# A Minibinder for a Zinc-Binding Protein, Change by Change

The target is a zinc-binding protein from Pseudomonadota, and the sequence shown may be only one domain of it. The binder is a minibinder of 92 residues. Every structure and every outcome here is computed; nothing has been measured in a laboratory.

Target sequence: MPKAGTTSLPLVYACSGCSSVAQLANTFAVRLDRSGMAEMSCISGVGGGVAALTRVARSGRPILALDGCPLACVKACLASTGVEPGQHLVLNRLGATKRQHGECSEAEAGAAWQAVMSALSAIKDASPQPADKPAALAESDKLRQSSLE

Starting binder sequence: NNHLSYREQFELYSREFFSHHDEMRRRASRMPLSSKNRREAEEFFSEQRTLLDKKAREVDVSSEKSIREFREYVENQRESFEDFLEYLRRQQ

Predicted complex (target, then binder):
């Protein structure tokens, strides 16, 4: 349990399919986790209803959801637990071509990565302000959030 | 068997994209969408048109590789349109 005044990292969930865009989403989530910019959690556990993992998803931490294709399976898994991500990206809609037996190009990956960084900044900038809403609802899990688009 | 030039292939694949795009847009317009989902649909189809325009400007009609990549993009995006309509259906 985080202490009062401690900022928890945003959560990131990624598509696990075999297509180019699904694998790119997973690669981005791992990169965010290993660089300390977000904490990657298990979308399979959320979709499977694994209590420890659905508890994390429902924790109130900001969520970045990365889907590869427009089916939006990551979003659907989160929705099955009553969770809406703070930011949702579909990499195919950002210009990454879906290839079942290939990779996204370096240019496609670069552009998509910039959108991921902007979405992460947007999550972080959504911090509560006293003039905005009552502070009581966020007392025990205050999160500092920044956004950049 | 008739062989199309690379320019003719580019024009064919472009027409296939627009025909499918317009058909999918018409199907979405017939769905009983909420205001939020109608805005998302309009946004998606506009984005797809913009992406095609960008891809088309990058095509080199003297390059077999460039034409093959454009065909691949057009073919793969047909599935993306279908996936998006399925997503919309789930949102209703």
């Amino acid at each position: 349990m985080p202490k009062a005044g401690t900022t928890s990292l945003p959560l990131v969930y990624a598509c696990s399919g075999c297509s180019s865009v699904a694998q790119l989403a997973n690669t981005f989530a791992v990169r965010l986790d290993r660089s300390g910019m977000a904490e990657m959690s298990c979308i399979s556990g959320v979709g499977g209803g694994v209590a420890a993992l659905t508890r994390v998803a429902r924790s109130g931490r900001p969520i970045l959801a990365l889907d590869g294709c427009p089916l939006a399976c990551v979003k659907a898994c989160l929705a099955s637990t009553g969770v809406e991500p703070g930011q949702h990206l579909v990499l195919n809609r950002l210009g990454a071509t879906k290839r079942q037996h290939g990779e996204c190009s370096e240019a496609e990956a670069g552009a998509a990565w910039q959108a991921v960084m902007s979405a992460l900044s947007a999550i972080k900038d959504a911090s509560p302000q006293p003039a905005d809403k009552p502070a009581a609802l966020a007392e025990s899990d205050k999160l500092r959030q920044s956004s950049l688009e | 068997n008739n062989h199309l030039s690379y320019r003719e292939q580019f024009e064919l694949y472009s027409r296939e994209f627009f025909s499918h795009h317009d058909e999918m847009r018409r199907r979405a317009s017939r769905m009983p969408l909420s205001s939020k989902n109608r805005r998302e649909a309009e946004e998606f189809f506009s984005e797809q048109r913009t992406l095609l325009d960008k891809k088309a400007r990058e095509v080199d009609v003297s390059s077999e590789k460039s034409i093959r990549e454009f065909r691949e993009y057009v073919e793969n995006q047909r599935e993306s349109f279908e996936d998006f309509l399925e997503y919309l259906r789930r949102q209703q």

The modelled site has two main parts. One is a loop, Cys69 to Ala72, that leads into a helix carrying Lys75 and Ala76. The other runs from Asn92, Arg93 and Leu94 at a helix end into the loop from Gly95 to Arg99. Glu108 lies on another helical stretch. Much of this surface is positively charged, through Arg93, Lys98 and Arg99.

The binder meets it with helices 2 and 3. On helix 2, Glu40 and Glu47 form salt bridges with the target's Arg93, Phe44 lies against that same arginine, and Lys55 pairs with Glu108. On helix 3, Glu72 pairs with Arg99, while residues 76 to 90 run along Lys98, Asn92 and the Cys69–Ala72 loop. Each variant below is compared with the incumbent, the best design so far.

## p.Glu40Arg, p.Phe44Leu and p.Glu47Asp

What these three helix 2 changes do together, basically, is reduce predicted binding by a large margin, so the incumbent stays. In the incumbent, all three residues gather around the target's Arg93: two acids pair with it and Phe44 covers it. In the variant, the model no longer settles on a reliable placement, so no new contacts can be read. Arg40 probably hurts by setting positive charge against positive charge, but the three changes are not separated.

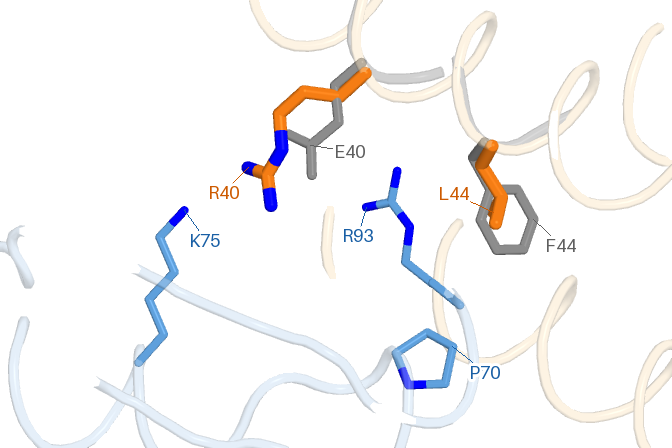
Close-up of p.Glu40Arg and p.Phe44Leu laid onto the earlier pose, with the old side chains gray, the new ones orange, and the target's Pro70, Lys75 and Arg93 blue. Here and below, any dashes link polar atoms that lie close in one sampled model; a bond that most other predictions lack is treated as absent in the text.

## p.Ser80Gly in the starting design

Following p.Ser80Gly, this binder is predicted to bind the target much more weakly, and the change is dropped. Ser80, on helix 3, rests against the target's Pro70 and hydrogen-bonds to Asn92. Glycine has no side chain to do either, which may be part of the cost. The variant's placement is too uncertain to show what replaces those contacts.

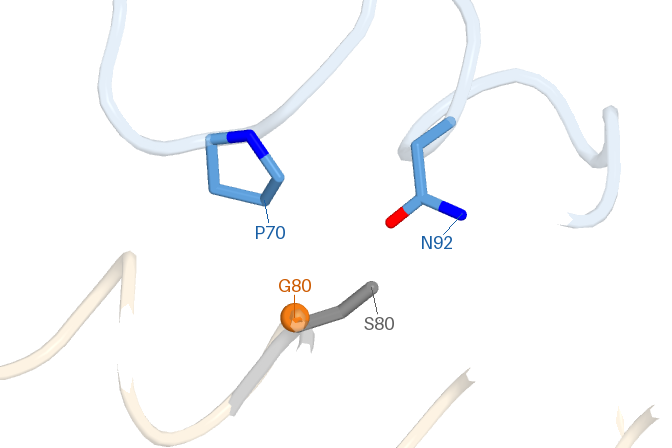
Close-up of p.Ser80Gly laid onto the earlier pose, with the target's Pro70 and Asn92.

## p.Asn76Ser, p.Ser80Tyr and p.Phe84Glu

For this triple variant, we'd expect binding to be far weaker than the incumbent's, which remains in place. All three positions are on helix 3. Asn76 lies over the target's Thr97 and Lys98 and hydrogen-bonds to the backbone of Lys98; Ser80 touches Pro70 and Asn92; Phe84 also sits on Pro70. The model finds no dependable arrangement for the replacements. A bulky tyrosine in place of a small serine, and a charge in place of a greasy ring beside a proline, are both plausible culprits, and the variant can't tell them apart.

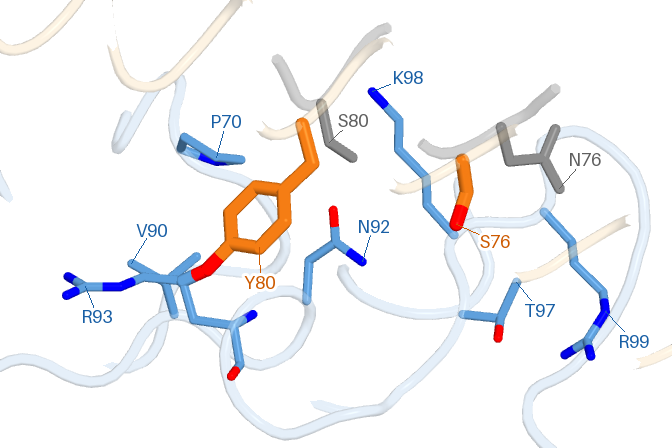
Close-up of p.Ser80Tyr and p.Asn76Ser, with the target's Pro70, Val90, Asn92, Arg93, Thr97, Lys98 and Arg99.

## p.Glu40Val, p.Glu43Tyr and p.Asp83Val

What this combination does, basically, is reduce predicted binding, again by a large margin, and nothing is carried forward. Glu40 pairs with the target's Arg93, Glu43 only grazes that arginine, and Asp83 on helix 3 pairs with Lys98 while resting on Pro70 and Leu71. The variant has no trustworthy placement. Valine cannot form a salt bridge, so the loss of two acids facing basic residues is a reasonable suspect, though the changes come as a set.

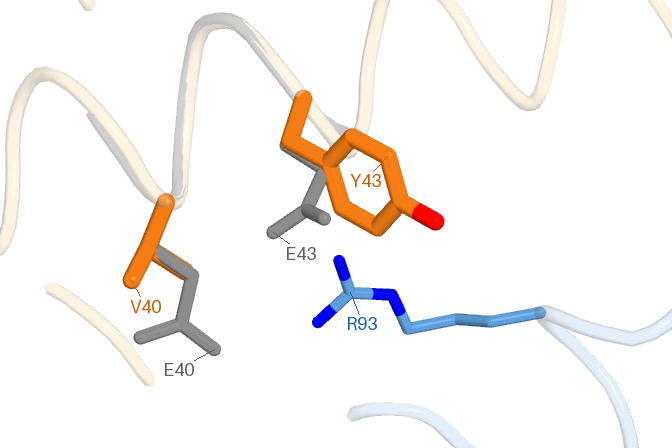
Close-up of p.Glu43Tyr and p.Glu40Val laid onto the earlier pose, with the target's Arg93.

## p.Lys55Arg and p.Glu86Val

Following p.Lys55Arg and p.Glu86Val, this binder is predicted to bind the target more strongly, and both changes enter the incumbent. On helix 2, Arg55 keeps the salt bridge that Lys55 makes with the target's Glu108. Its side chain also gains hydrogen bonds to Thr97 and to the backbone of Gly95, despite lying near the like-charged Arg99. On helix 3, Val86 still rests on Leu71, as Glu86 does, and nearby Arg90 picks up a hydrogen bond to the backbone of Ala72. Arginine's extra hydrogen-bonding capacity may help, but the share of each change is unknown.

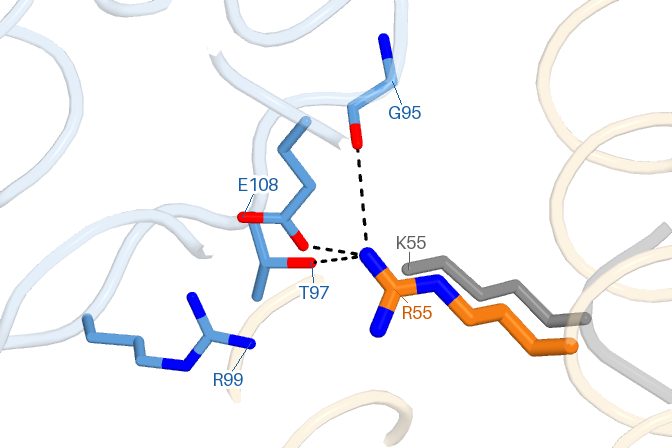
Close-up of p.Lys55Arg, with the target's Gly95, Thr97, Arg99 and Glu108.

## p.Phe44Tyr, p.Asn76Ser and p.Asp83Glu

For this variant, we'd expect binding to be stronger than the incumbent's, and all three changes are carried forward. Tyr44 covers the target's Arg93 as Phe44 does, and Ser76 keeps both the packing on Lys98 and the hydrogen bond to its backbone. Glu83 holds the salt bridge with Lys98 and the contacts with Pro70 and Leu71, and adds Cys69, perhaps because its side chain is longer. Elsewhere, Gln48 gains a hydrogen bond to the backbone of Arg93, Leu51 moves from Gly95 to Leu94, and Phe84 leaves Pro70. The credit can't be divided among the three.

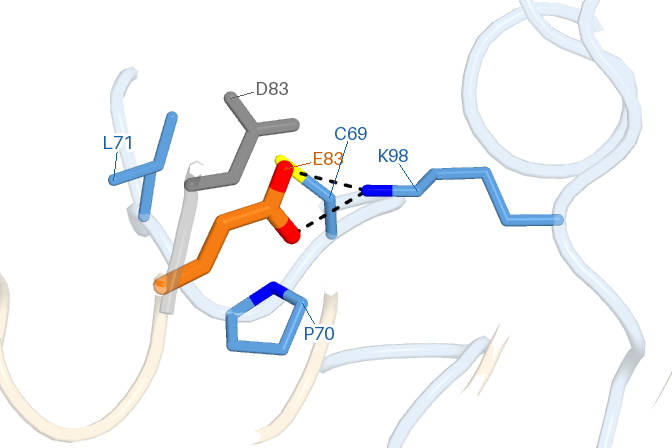
Close-up of p.Asp83Glu, with the target's Cys69, Pro70, Leu71 and Lys98.

## p.Ser76Thr and p.Glu83Ser

What this pair does, basically, is reduce predicted binding heavily, so Ser76 and Glu83 stay. Ser76 sits at the target's Lys98, and Glu83 pairs with Lys98 while covering Cys69, Pro70 and Leu71. The model offers no reliable placement for the variant. Serine at 83 gives up the negative charge facing Lys98, a likely handicap, but the added bulk of Thr76 could matter as well.

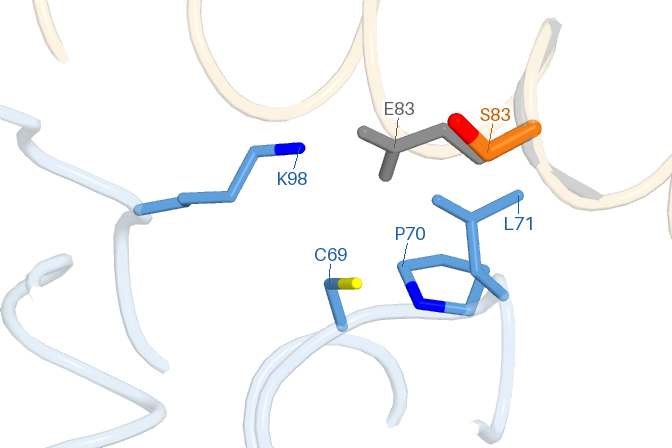
Close-up of p.Glu83Ser laid onto the earlier pose, with the target's Cys69, Pro70, Leu71 and Lys98.

## p.Ser80Gly beside Ser76

Following p.Ser80Gly, this binder is now predicted to bind the target more strongly, and glycine is kept. As in the starting design, Ser80 rests on the target's Pro70 and hydrogen-bonds to Asn92, and Gly80 retains only marginal contact with both. This time its neighbors make up for it: Ser76 hydrogen-bonds to Asn92 and reaches Thr97, and Gln77 gains a hydrogen bond to the backbone of Asn92. The smaller residue may let the helix sit more favorably. The same change fails in the starting design, so its value seems to depend on the surrounding sequence.

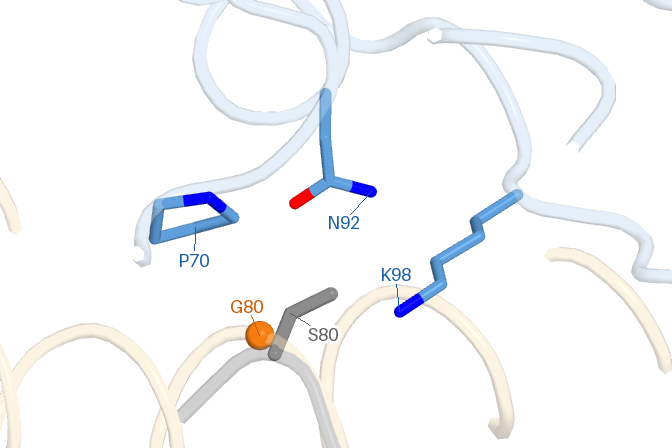
Close-up of p.Ser80Gly, with the target's Pro70, Asn92 and Lys98.

## p.Gln48Glu and p.Gln77Arg

For this double variant, we'd expect binding to be far weaker than the incumbent's, and neither change is kept. Gln48 hydrogen-bonds to the backbone of the target's Arg93, while Glu48 merely brushes that residue. Arg77 keeps the hydrogen bond to the backbone of Asn92 and lies against it, but loses Gln77's other hydrogen bond there. The whole binder shifts, and the contacts of Glu40 with Arg93, Leu51 with Leu94, and Arg55 with Glu108 disappear. The larger, charged Arg77 may force that shift, though this pair alone can't show it.

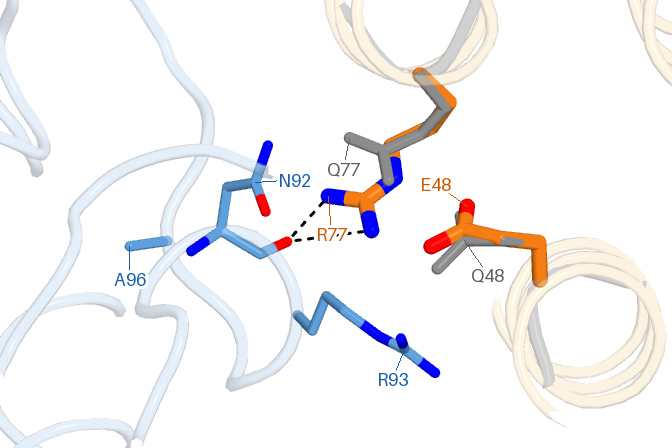
Close-up of p.Gln77Arg and p.Gln48Glu, with the old binder laid onto the new pose and the target's Asn92, Arg93 and Ala96.

## p.Glu79Asp

What p.Glu79Asp does, basically, is leave predicted binding about as it was, and the incumbent keeps Glu79. This helix 3 glutamate forms a salt bridge with the target's Lys98; the shorter Asp79 makes no steady contact. The loss may cost little because Glu83 also pairs with Lys98.

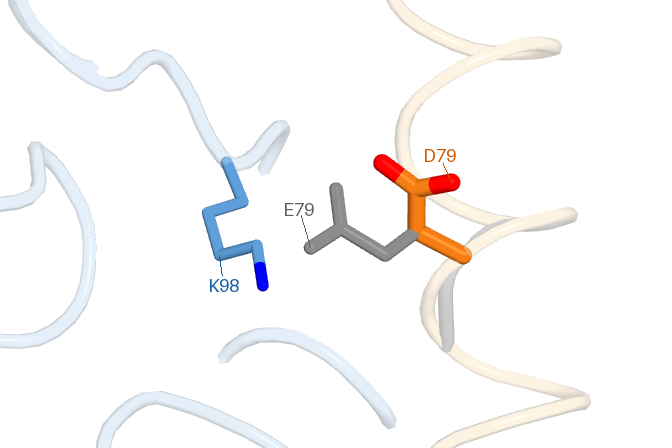
Close-up of p.Glu79Asp, with the target's Lys98.

## p.Glu83Asp

Following p.Glu83Asp, this binder is predicted to bind the target about as strongly as before, and Glu83 stays. Asp83 still rests on the target's Pro70 and Leu71 but gives up Cys69 and the salt bridge with Lys98. Glu79, meanwhile, comes to lie against Lys98, which may offset part of the loss.

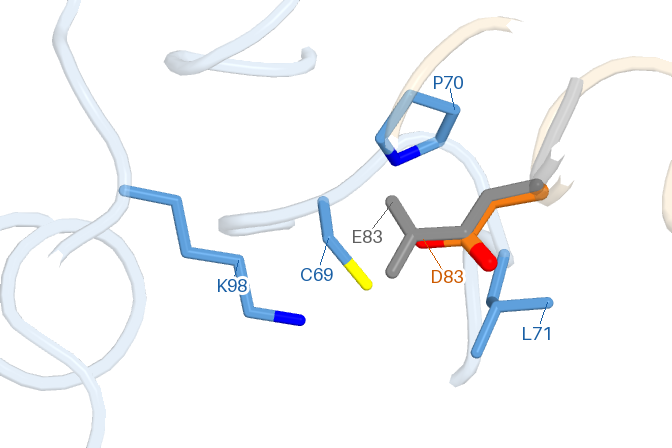
Close-up of p.Glu83Asp, with the target's Cys69, Pro70, Leu71 and Lys98.

## p.Tyr44His and p.Arg90Trp

For this variant, we'd expect binding to be far weaker than the incumbent's, so both changes are dropped. The contacts don't explain why. His44 still covers the target's Arg93 and adds a hydrogen bond to it. Trp90 keeps a hydrogen bond to the backbone of Leu71, loses the one to Ala72, and spreads over Ala72, Lys75 and Ala76. More contact, evidently, need not mean a better prediction.

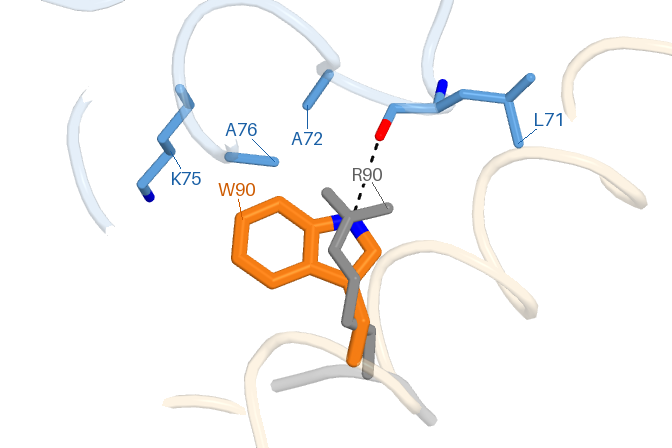
Close-up of p.Arg90Trp, with the target's Leu71, Ala72, Lys75 and Ala76.

## p.Glu72Val, p.Ser76Pro and p.Tyr87Leu

What this helix 3 trio does, basically, is reduce predicted binding by a large margin, and the incumbent is unchanged. Glu72 pairs with the target's Arg99, Ser76 contacts Asn92, Thr97 and Lys98, and Tyr87 rests on Ala72 and hydrogen-bonds to Lys75. No dependable placement emerges for the variant. Proline tends to disrupt helices, and valine and leucine cannot replace the lost polar contacts; any of these could be responsible.

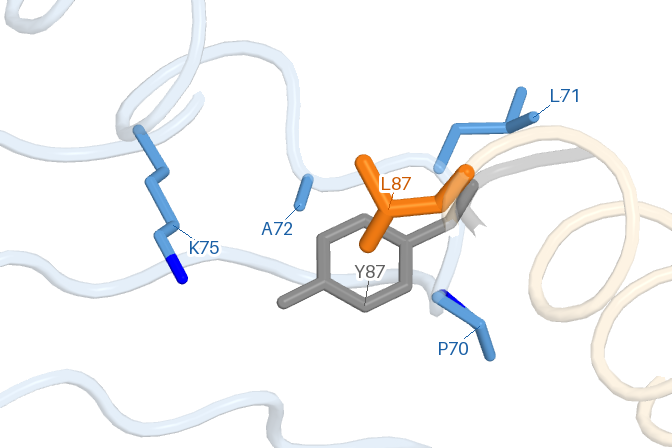
Close-up of p.Tyr87Leu laid onto the earlier pose, with the target's Pro70, Leu71, Ala72 and Lys75.

## p.Gln77Arg

Following p.Gln77Arg alone, this binder is predicted to bind the target much more weakly, and Gln77 stays. Gln77 hydrogen-bonds to the target's Asn92, including its backbone. With Arg77, the model places the binder differently, and the new side chain lies against Gly36 instead. Arginine's size and charge probably suit the spot beside Asn92 poorly. This single change is enough for a large predicted loss, whatever Glu48 contributes in the earlier pair.

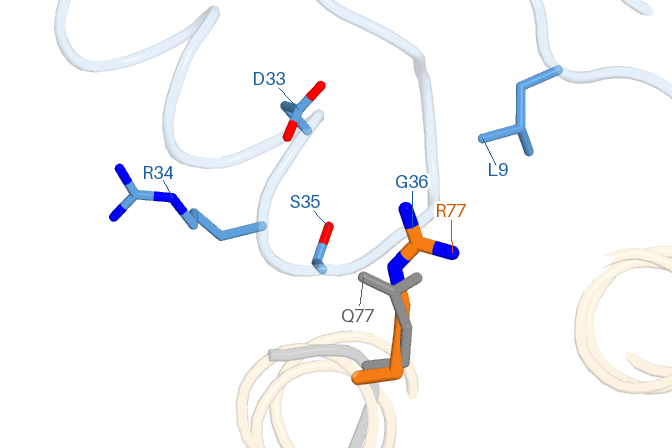
Close-up of p.Gln77Arg, with the old binder laid onto the new pose and the target's Leu9, Asp33, Arg34, Ser35 and Gly36.

## p.Glu43Leu

For the p.Glu43Leu variant, we'd expect binding to be on par with the incumbent's, and Glu43 is retained. Both residues only skim the target's Arg93, so there is little contact here to gain or lose.

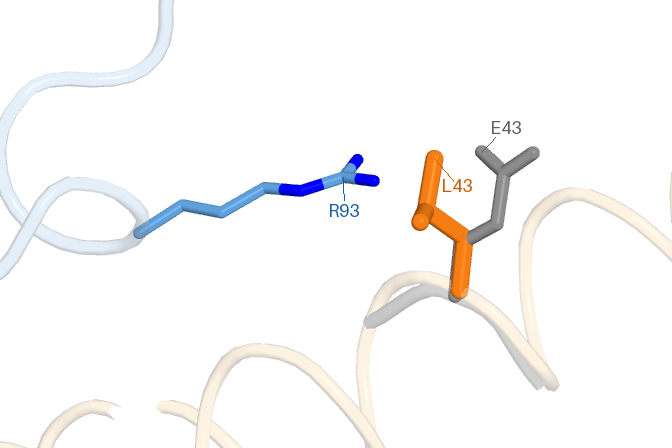
Close-up of p.Glu43Leu, with the target's Arg93.

## The final design

The overall best is the incumbent that emerges from p.Ser80Gly beside Ser76. It carries p.Phe44Tyr, p.Lys55Arg, p.Asn76Ser, p.Ser80Gly, p.Asp83Glu and p.Glu86Val, and is predicted to bind far more strongly than the starting design.

Final binder sequence: NNHLSYREQFELYSREFFSHHDEMRRRASRMPLSSKNRREAEEYFSEQRTLLDKRAREVDVSSEKSIREFREYVESQREGFEEFLVYLRRQQ

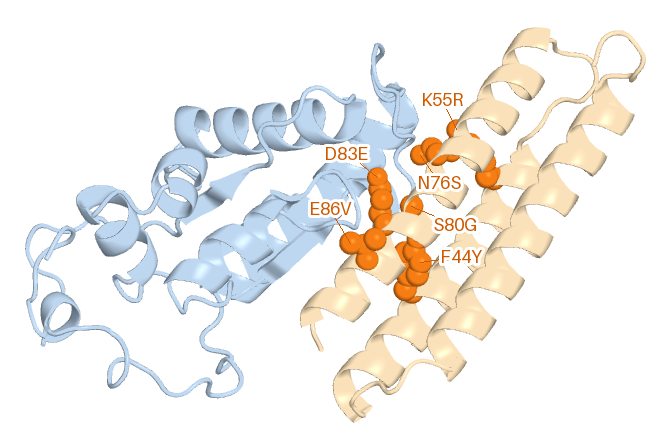
The whole final complex, with the target pale blue, the binder pale orange, and the side chains that differ from the start as orange spheres.

## What this target wants from a binder

The predictions favor negative charge facing the target's basic residues: glutamates at 40 and 47 for Arg93, at 72 for Arg99, and an acid at 83 near Lys98. Aspartate does about as well as glutamate at 79 and 83, whereas uncharged residues at 40, 72 and 83 appear only in losing combinations. An aromatic ring, Phe or Tyr, suits position 44 over Arg93. A basic residue at 55 suits Glu108, with arginine part of a winning pair.

Around Asn92 and Lys98, the predictions favor small or neutral polar side chains. Gln77 is the clearest case, since arginine there is costly by itself. Serine works at 76, while threonine and proline occur only in losing sets. Glycine at 80 helps beside Ser76 but not in the starting design, so it is best judged in context. Along the Cys69–Ala72 loop, Val86, Tyr87 and Arg90 all belong to the best design, though none is tested alone. Position 43 tolerates change and offers little to gain.

What to avoid, on these predictions, is positive charge at 77 and, more tentatively, at 40, along with proline within helix 3 and the removal of several charged contacts at once.